# Shaping a minibinder against an AraC effector-binding domain protein

The target, an AraC effector-binding domain-containing protein from Paenibacillaceae: MVEVRIEKKTAFKIVGRKTWVGQDNESFGQFWEECKNEGLLDVFESIRKNSPDTVTKSNAIGVSCVENDPSKRDFYFYVATECDCCPEGFDLEEYTVPASEWAIFQNYGEIPNALIEAELYAFKEWLPNSPYIHANVPEIEAYPPSKKSEKGFSCEFWLPIKEKK

The starting minibinder, 76 residues long: SSREAFELAYGEPGAAQMLLKTLRRAVALKGAALDPDFADEMMDRIERMVENRARSLENVRELFAEYEERVAELEQ

Here is the predicted structure of the unmutated complex.
């Protein structure tokens, strides 16, 4: 069952790899394969060991840069981790996630379906019946630690919100 | 683990999943503003596709093309 909480967060920085998501998404698999081959998630784990405090409580996050027009098809997507700047010896992209109020949709279960369910609930049911609109800030997909007593994985969809008017 | 969940989210079939997320957002924000009944129909089809685990890249592309054709008609 999808649970919702609303939290204000300050701006924070990420480092990672980005790809242009557009009409031809066949290249996304190639992008992810390249990220794996360069050991990107190992780099993220090293960064987290040296800087364990994070806004998202996640080793890696997905960031959809839809701030200009969230209804458009094309946007940059980051595979990233929180960090103030690219560590020496790496060639990673830097990006600043703006301060925002967030509606955070938490789910547990089989990935990717649990994440998709949270996103569907956010856009189909929650947002239209709320006093909020999309804040034109990137969207975040986060993966905080799972509880030991539960099967499946913890995941969160972070919807940037602002009040209507 | 956080790493394991991330790998599952963006692995196979990541291209279809990413395109479906794009379509869902477009339907919910732009589609609904143009034609709420059509947007409701599209969201129901997306939901059933997810529930049935029927989200191949070809299937999502076909659904997205249907959405874009309808939007083009409504914007004329």

The binder's first helix lay against an aromatic patch of the target that included Phe28, Trp32 and Tyr143. Its second helix reached the target's acidic Glu119, Glu139 and Glu141, while its later helices and a loop met residues around Asn113, Lys124 and Arg73. All structures and outcomes described here were computed, and none was measured.

## The acidic patch and the aromatic patch

The first candidate changed binder Arg25 to Tyr, and the predicted effect was strongly negative. Arginine had formed a salt bridge with target Glu139 and rested against Val66, Pro70 and Phe123. Tyrosine kept most of that packing but lost Pro70 and the salt bridge, suggesting that bulk alone was a poor substitute for the charged partner.

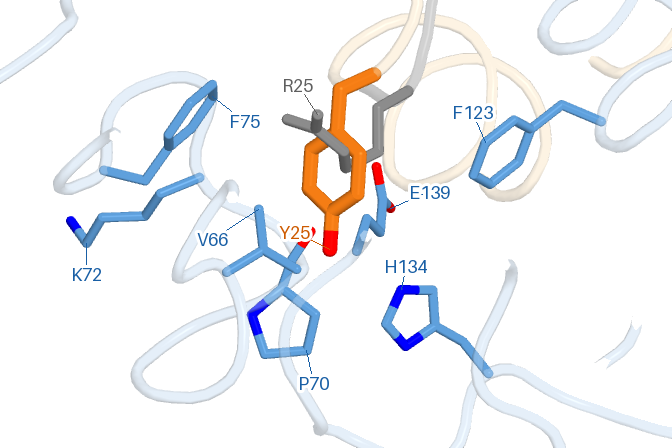
Arg25 to Tyr near Pro70, Phe123 and Glu139, with the old side chain gray, the new one orange and target residues blue. Here and below, any dashes link polar atoms that lie close in one sampled model; some don't hold up in repeat predictions, and the text doesn't count them.

Mutating Leu8 to Ile and Ala9 to Asp also had a strongly negative predicted effect. Isoleucine still touched target Ile111 but no longer Phe153. Aspartate gave up alanine's contact with target Tyr143 and only grazed Pro112, while binder Tyr10 lost part of its aromatic packing. A charge may have suited this nonpolar surface poorly, though neither mutation was tested alone.

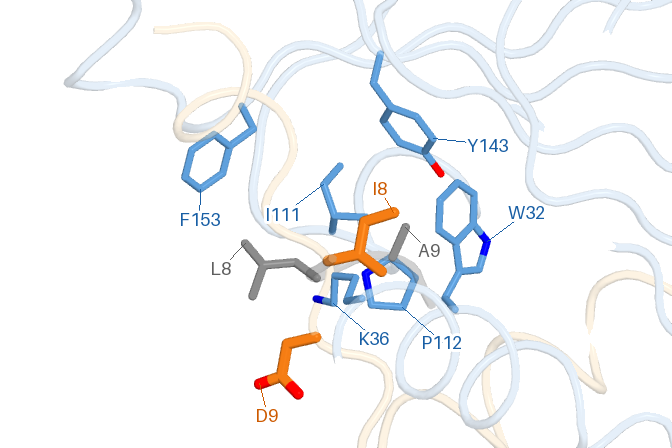
Leu8 to Ile and Ala9 to Asp, with target Ile111, Pro112, Tyr143 and Phe153.

For Lys21 to Phe with Arg25 to Gln, the prediction was sharply negative. The complex could not be modelled reliably, so the new contacts were unknown. Both original side chains had formed salt bridges, Lys21 with target Glu119 and Glu141, and Arg25 with Glu139. Neither replacement could supply that charge.

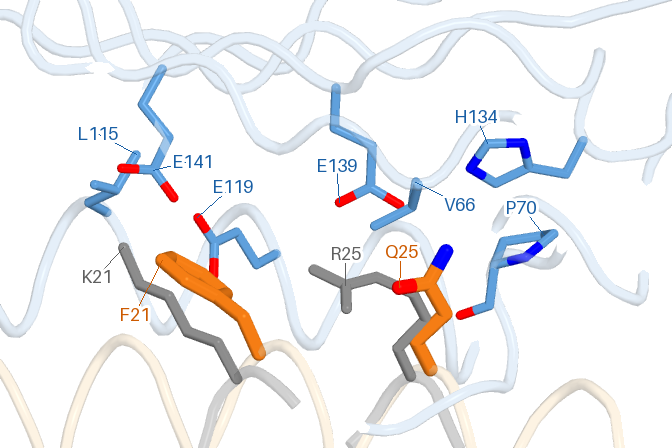
Lys21 to Phe and Arg25 to Gln, overlaid on the earlier design's pose near target Glu119, Glu139 and Glu141.

Phe6 to Arg, paired with Leu8 to Asn, gave another large negative predicted effect. Again, no dependable binding arrangement emerged. Phe6 had filled a pocket including target Trp32, Leu41 and Val79, and Leu8 had touched Ile111 and Phe153. Placing charged and polar groups on these greasy surfaces was a plausible cause.

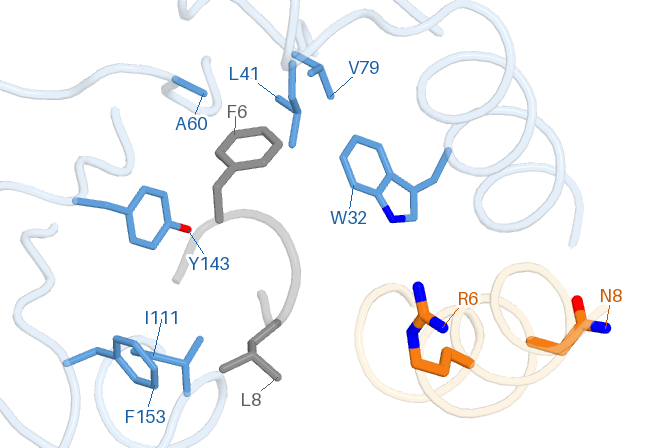
Phe6 to Arg and Leu8 to Asn, overlaid on the earlier design's pose among target Trp32, Leu41, Ile111 and Phe153.

Arg25 to Leu, on its own, was strongly negative in the prediction. Of arginine's target partners, leucine retained only Phe123. Shorter and nonpolar, it had nothing to offer Glu139.

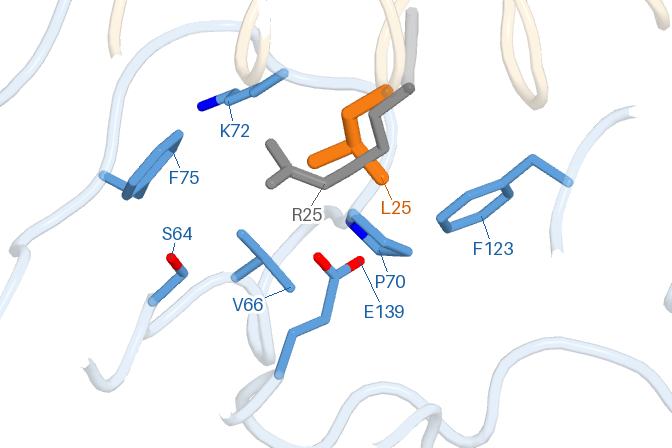
Arg25 to Leu beside target Val66, Pro70, Phe123 and Glu139.

The next candidate combined Arg25 to Asn with Arg53 to Leu, and its predicted effect was heavily negative. Its placement on the target was too uncertain to interpret. The arginines had paired with target Glu139 and Glu110, respectively, and the two losses could not be weighed separately.

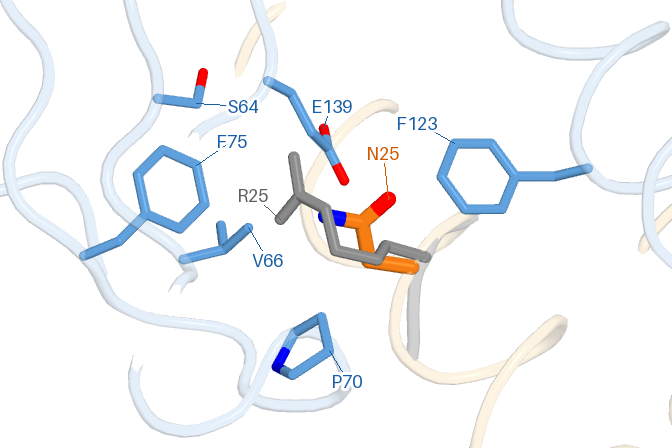
Arg25 to Asn near target Pro70, Phe123 and Glu139.

## The surface around target Ile116

Changing Tyr10 to Val and Gln17 to His had a positive predicted effect, making this the best design so far. Valine kept contact with target Phe28, Trp32 and Phe77 but surrendered tyrosine's hydrogen bonds to Glu141 and Tyr143. Histidine preserved glutamine's contacts with Pro112 and Ile116, reached Leu115 and hydrogen-bonded to Glu119. A ring with polar nitrogens may have suited this mixed surface, but the gain belonged to the pair.

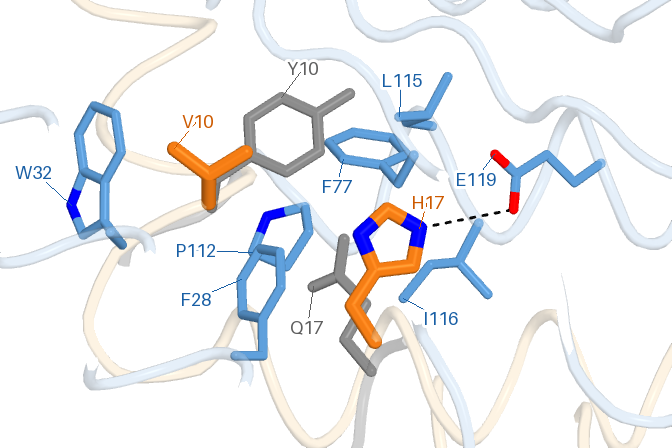
Tyr10 to Val and Gln17 to His, with target Phe28, Trp32, Leu115, Ile116 and Glu119.

On that background, Arg55 to Tyr was predicted to have a positive effect and was carried forward. Like arginine, tyrosine hydrogen-bonded to target Asn113 and touched Ile116, but it also lay against Asn113. Binder Lys21 gained a hydrogen bond to target Ser64. The tyrosine ring perhaps offered a firmer surface than the flexible arginine.

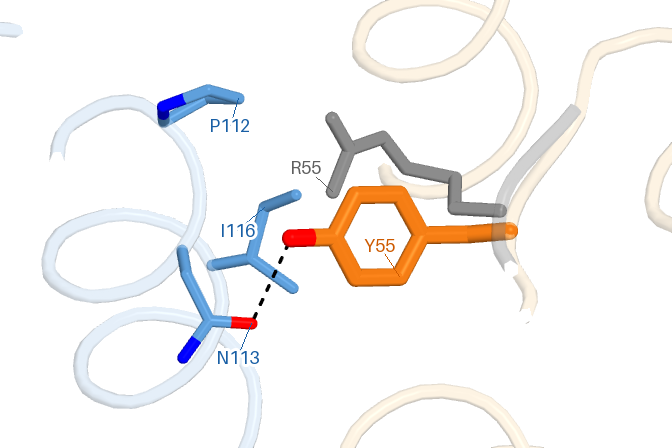
Arg55 to Tyr beside target Pro112, Asn113 and Ile116.

## The faces of helices 1 and 2

Met18 to Asn together with Arg25 to Val produced a strongly negative predicted effect. Asparagine still touched target Phe28 and Phe77, although a polar amide is a less natural partner for them than methionine. Valine kept only Phe123 and lost the Glu139 salt bridge, much as leucine had.

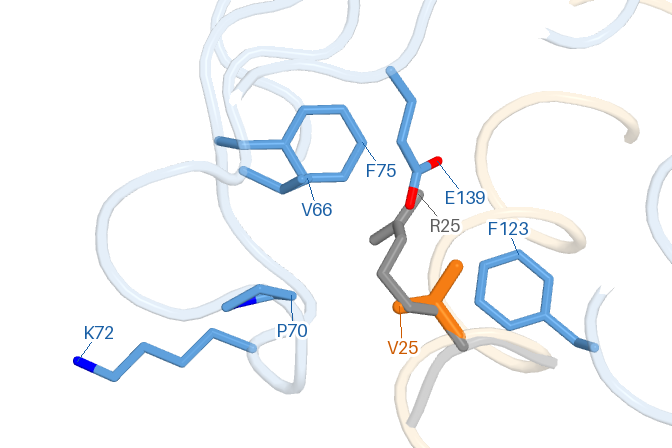
Arg25 to Val near target Pro70, Phe123 and Glu139.

The predicted effect of Ala9 to Leu with Arg53 to Leu was negative. Leu9 traded target Tyr143 for Trp32, Ile111 and Pro112, and neighboring binder Val10 lost Phe28. Leu53 lost the salt bridge with target Glu110 and scarcely reached Asn113. Either a disturbed first helix or the missing charge could have been responsible.

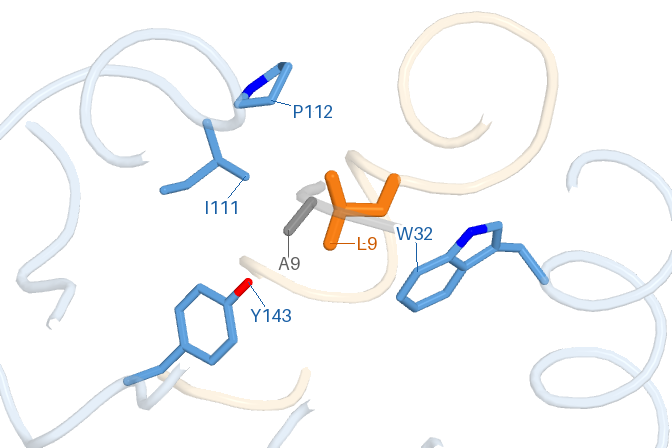
Ala9 to Leu among target Trp32, Ile111, Pro112 and Tyr143.

Phe6 to Gly with Arg25 to Asn was about neutral in the prediction and was not retained. Glycine left the pocket almost empty, just brushing target Leu41. Asn25 kept Phe123 and hydrogen-bonded to Glu139 and the backbone of Pro70, possibly standing in for the salt bridge. However, asparagine had fared badly alongside Leu53, and the contacts did not explain why losing Phe6 was tolerated.

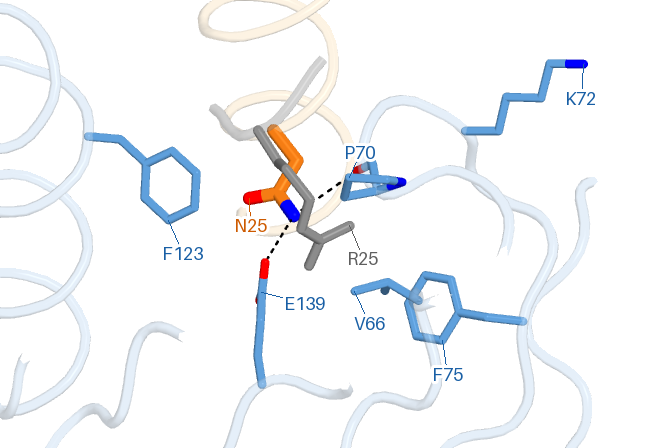
Arg25 to Asn with target Val66, Pro70, Phe123 and Glu139.

With Ser1 to Gly and Arg24 to Asn, the predicted effect was positive, and both mutations joined the best design so far. Position 1 had only marginal contact with target Phe153 before and after. Asn24 stayed against Leu120 and Phe123 but gave up arginine's salt bridge with Glu119. Binder Lys21 gained packing with Glu119, and Ala15 a backbone hydrogen bond to target Asn25. The shorter side chain may have let the helix settle, though its contribution was not isolated.

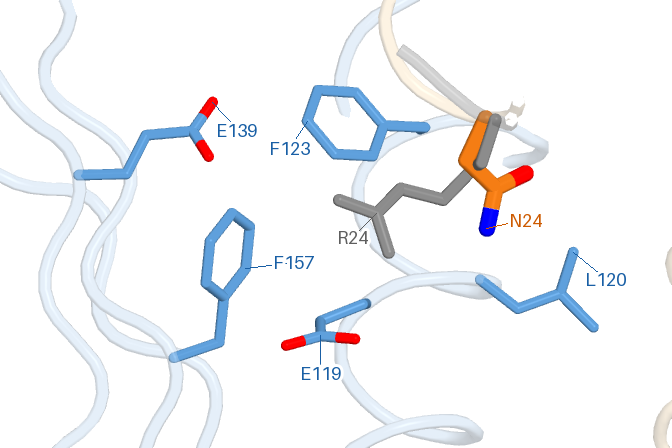
Arg24 to Asn near target Glu119, Leu120 and Phe123.

Reverting Val10 to Tyr and His17 to Gln had an essentially neutral predicted effect, so valine and histidine stayed. Tyrosine regained its hydrogen bonds to target Glu141 and Tyr143, while glutamine lacked histidine's contacts with Leu115 and Glu119. These changes may have offset each other, and the earlier advantage of the pair seemed to depend on its background.

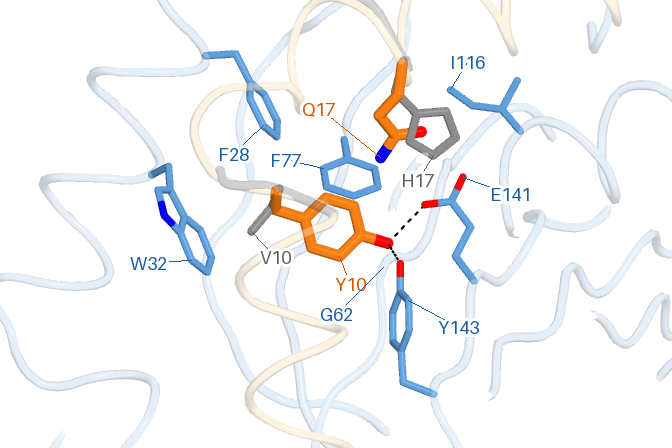
Val10 to Tyr and His17 to Gln, with target Phe28, Trp32, Ile116, Glu141 and Tyr143.

Val10 to Tyr with Arg61 to Glu came out negative in the prediction. Tyrosine again bonded to target Glu141 and Tyr143. Glu61 exchanged arginine's contacts with Asp24 and Glu26 for a hydrogen bond to target Asn25 and a salt bridge with Arg73. A negative charge near that acidic loop may have been unfavorable, but binder His17 also lost Leu115, leaving the cause uncertain.

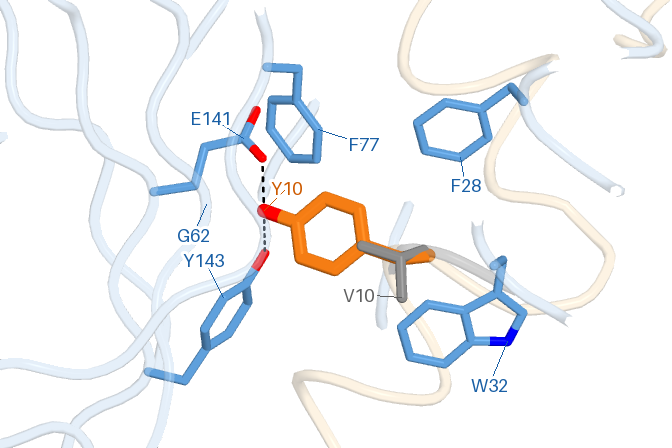
Val10 to Tyr among target Phe28, Trp32, Phe77, Glu141 and Tyr143.

Asn24 to Ile left the prediction about unchanged and was not adopted. Both side chains touched target Leu120 and Phe123, so extra hydrophobicity brought no apparent benefit.

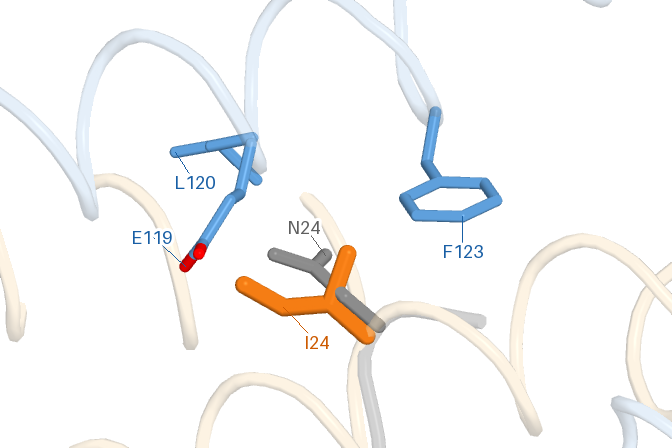
Asn24 to Ile beside target Glu119, Leu120 and Phe123.

## What the target wants from a binder

The best design overall carried Ser1 to Gly, Tyr10 to Val, Gln17 to His, Arg24 to Asn and Arg55 to Tyr. Its interface was modelled with confidence, and its predicted binding was far better than the starting design's.

Its sequence: GSREAFELAVGEPGAAHMLLKTLNRAVALKGAALDPDFADEMMDRIERMVENRAYSLENVRELFAEYEERVAELEQ

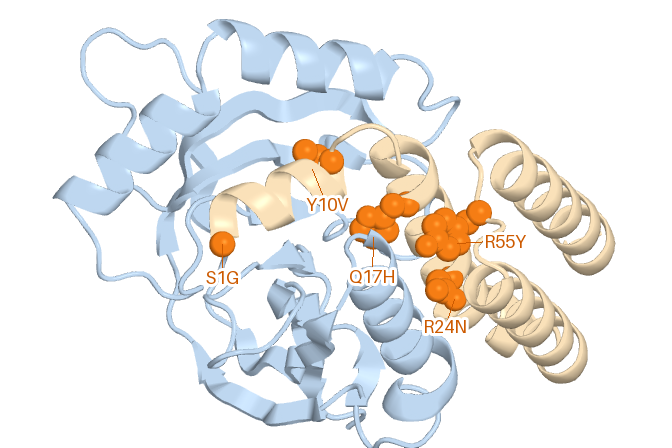
The final complex, with the target pale blue, the binder pale orange and side chains that differ from the start as orange spheres.

The predictions favored positive charge facing the target's glutamates, most clearly binder Arg25 against Glu139. Nonpolar or aromatic replacements there fared badly, and asparagine was tolerated in only one combination. Lys21, Arg53 and Arg61 fitted the same pattern, although they were changed only in pairs.

Against the target's aromatic patch, the predictions favored keeping binder Phe6, Leu8, Ala9 and Met18 nonpolar and avoiding charged or polar substitutes, though Phe6 was not indispensable. Near target Ile116, they favored rings able to hydrogen-bond: Tyr55 and, less certainly, His17 paired with Val10. Binder position 24 needed no charge, accepting either asparagine or isoleucine against target Leu120 and Phe123.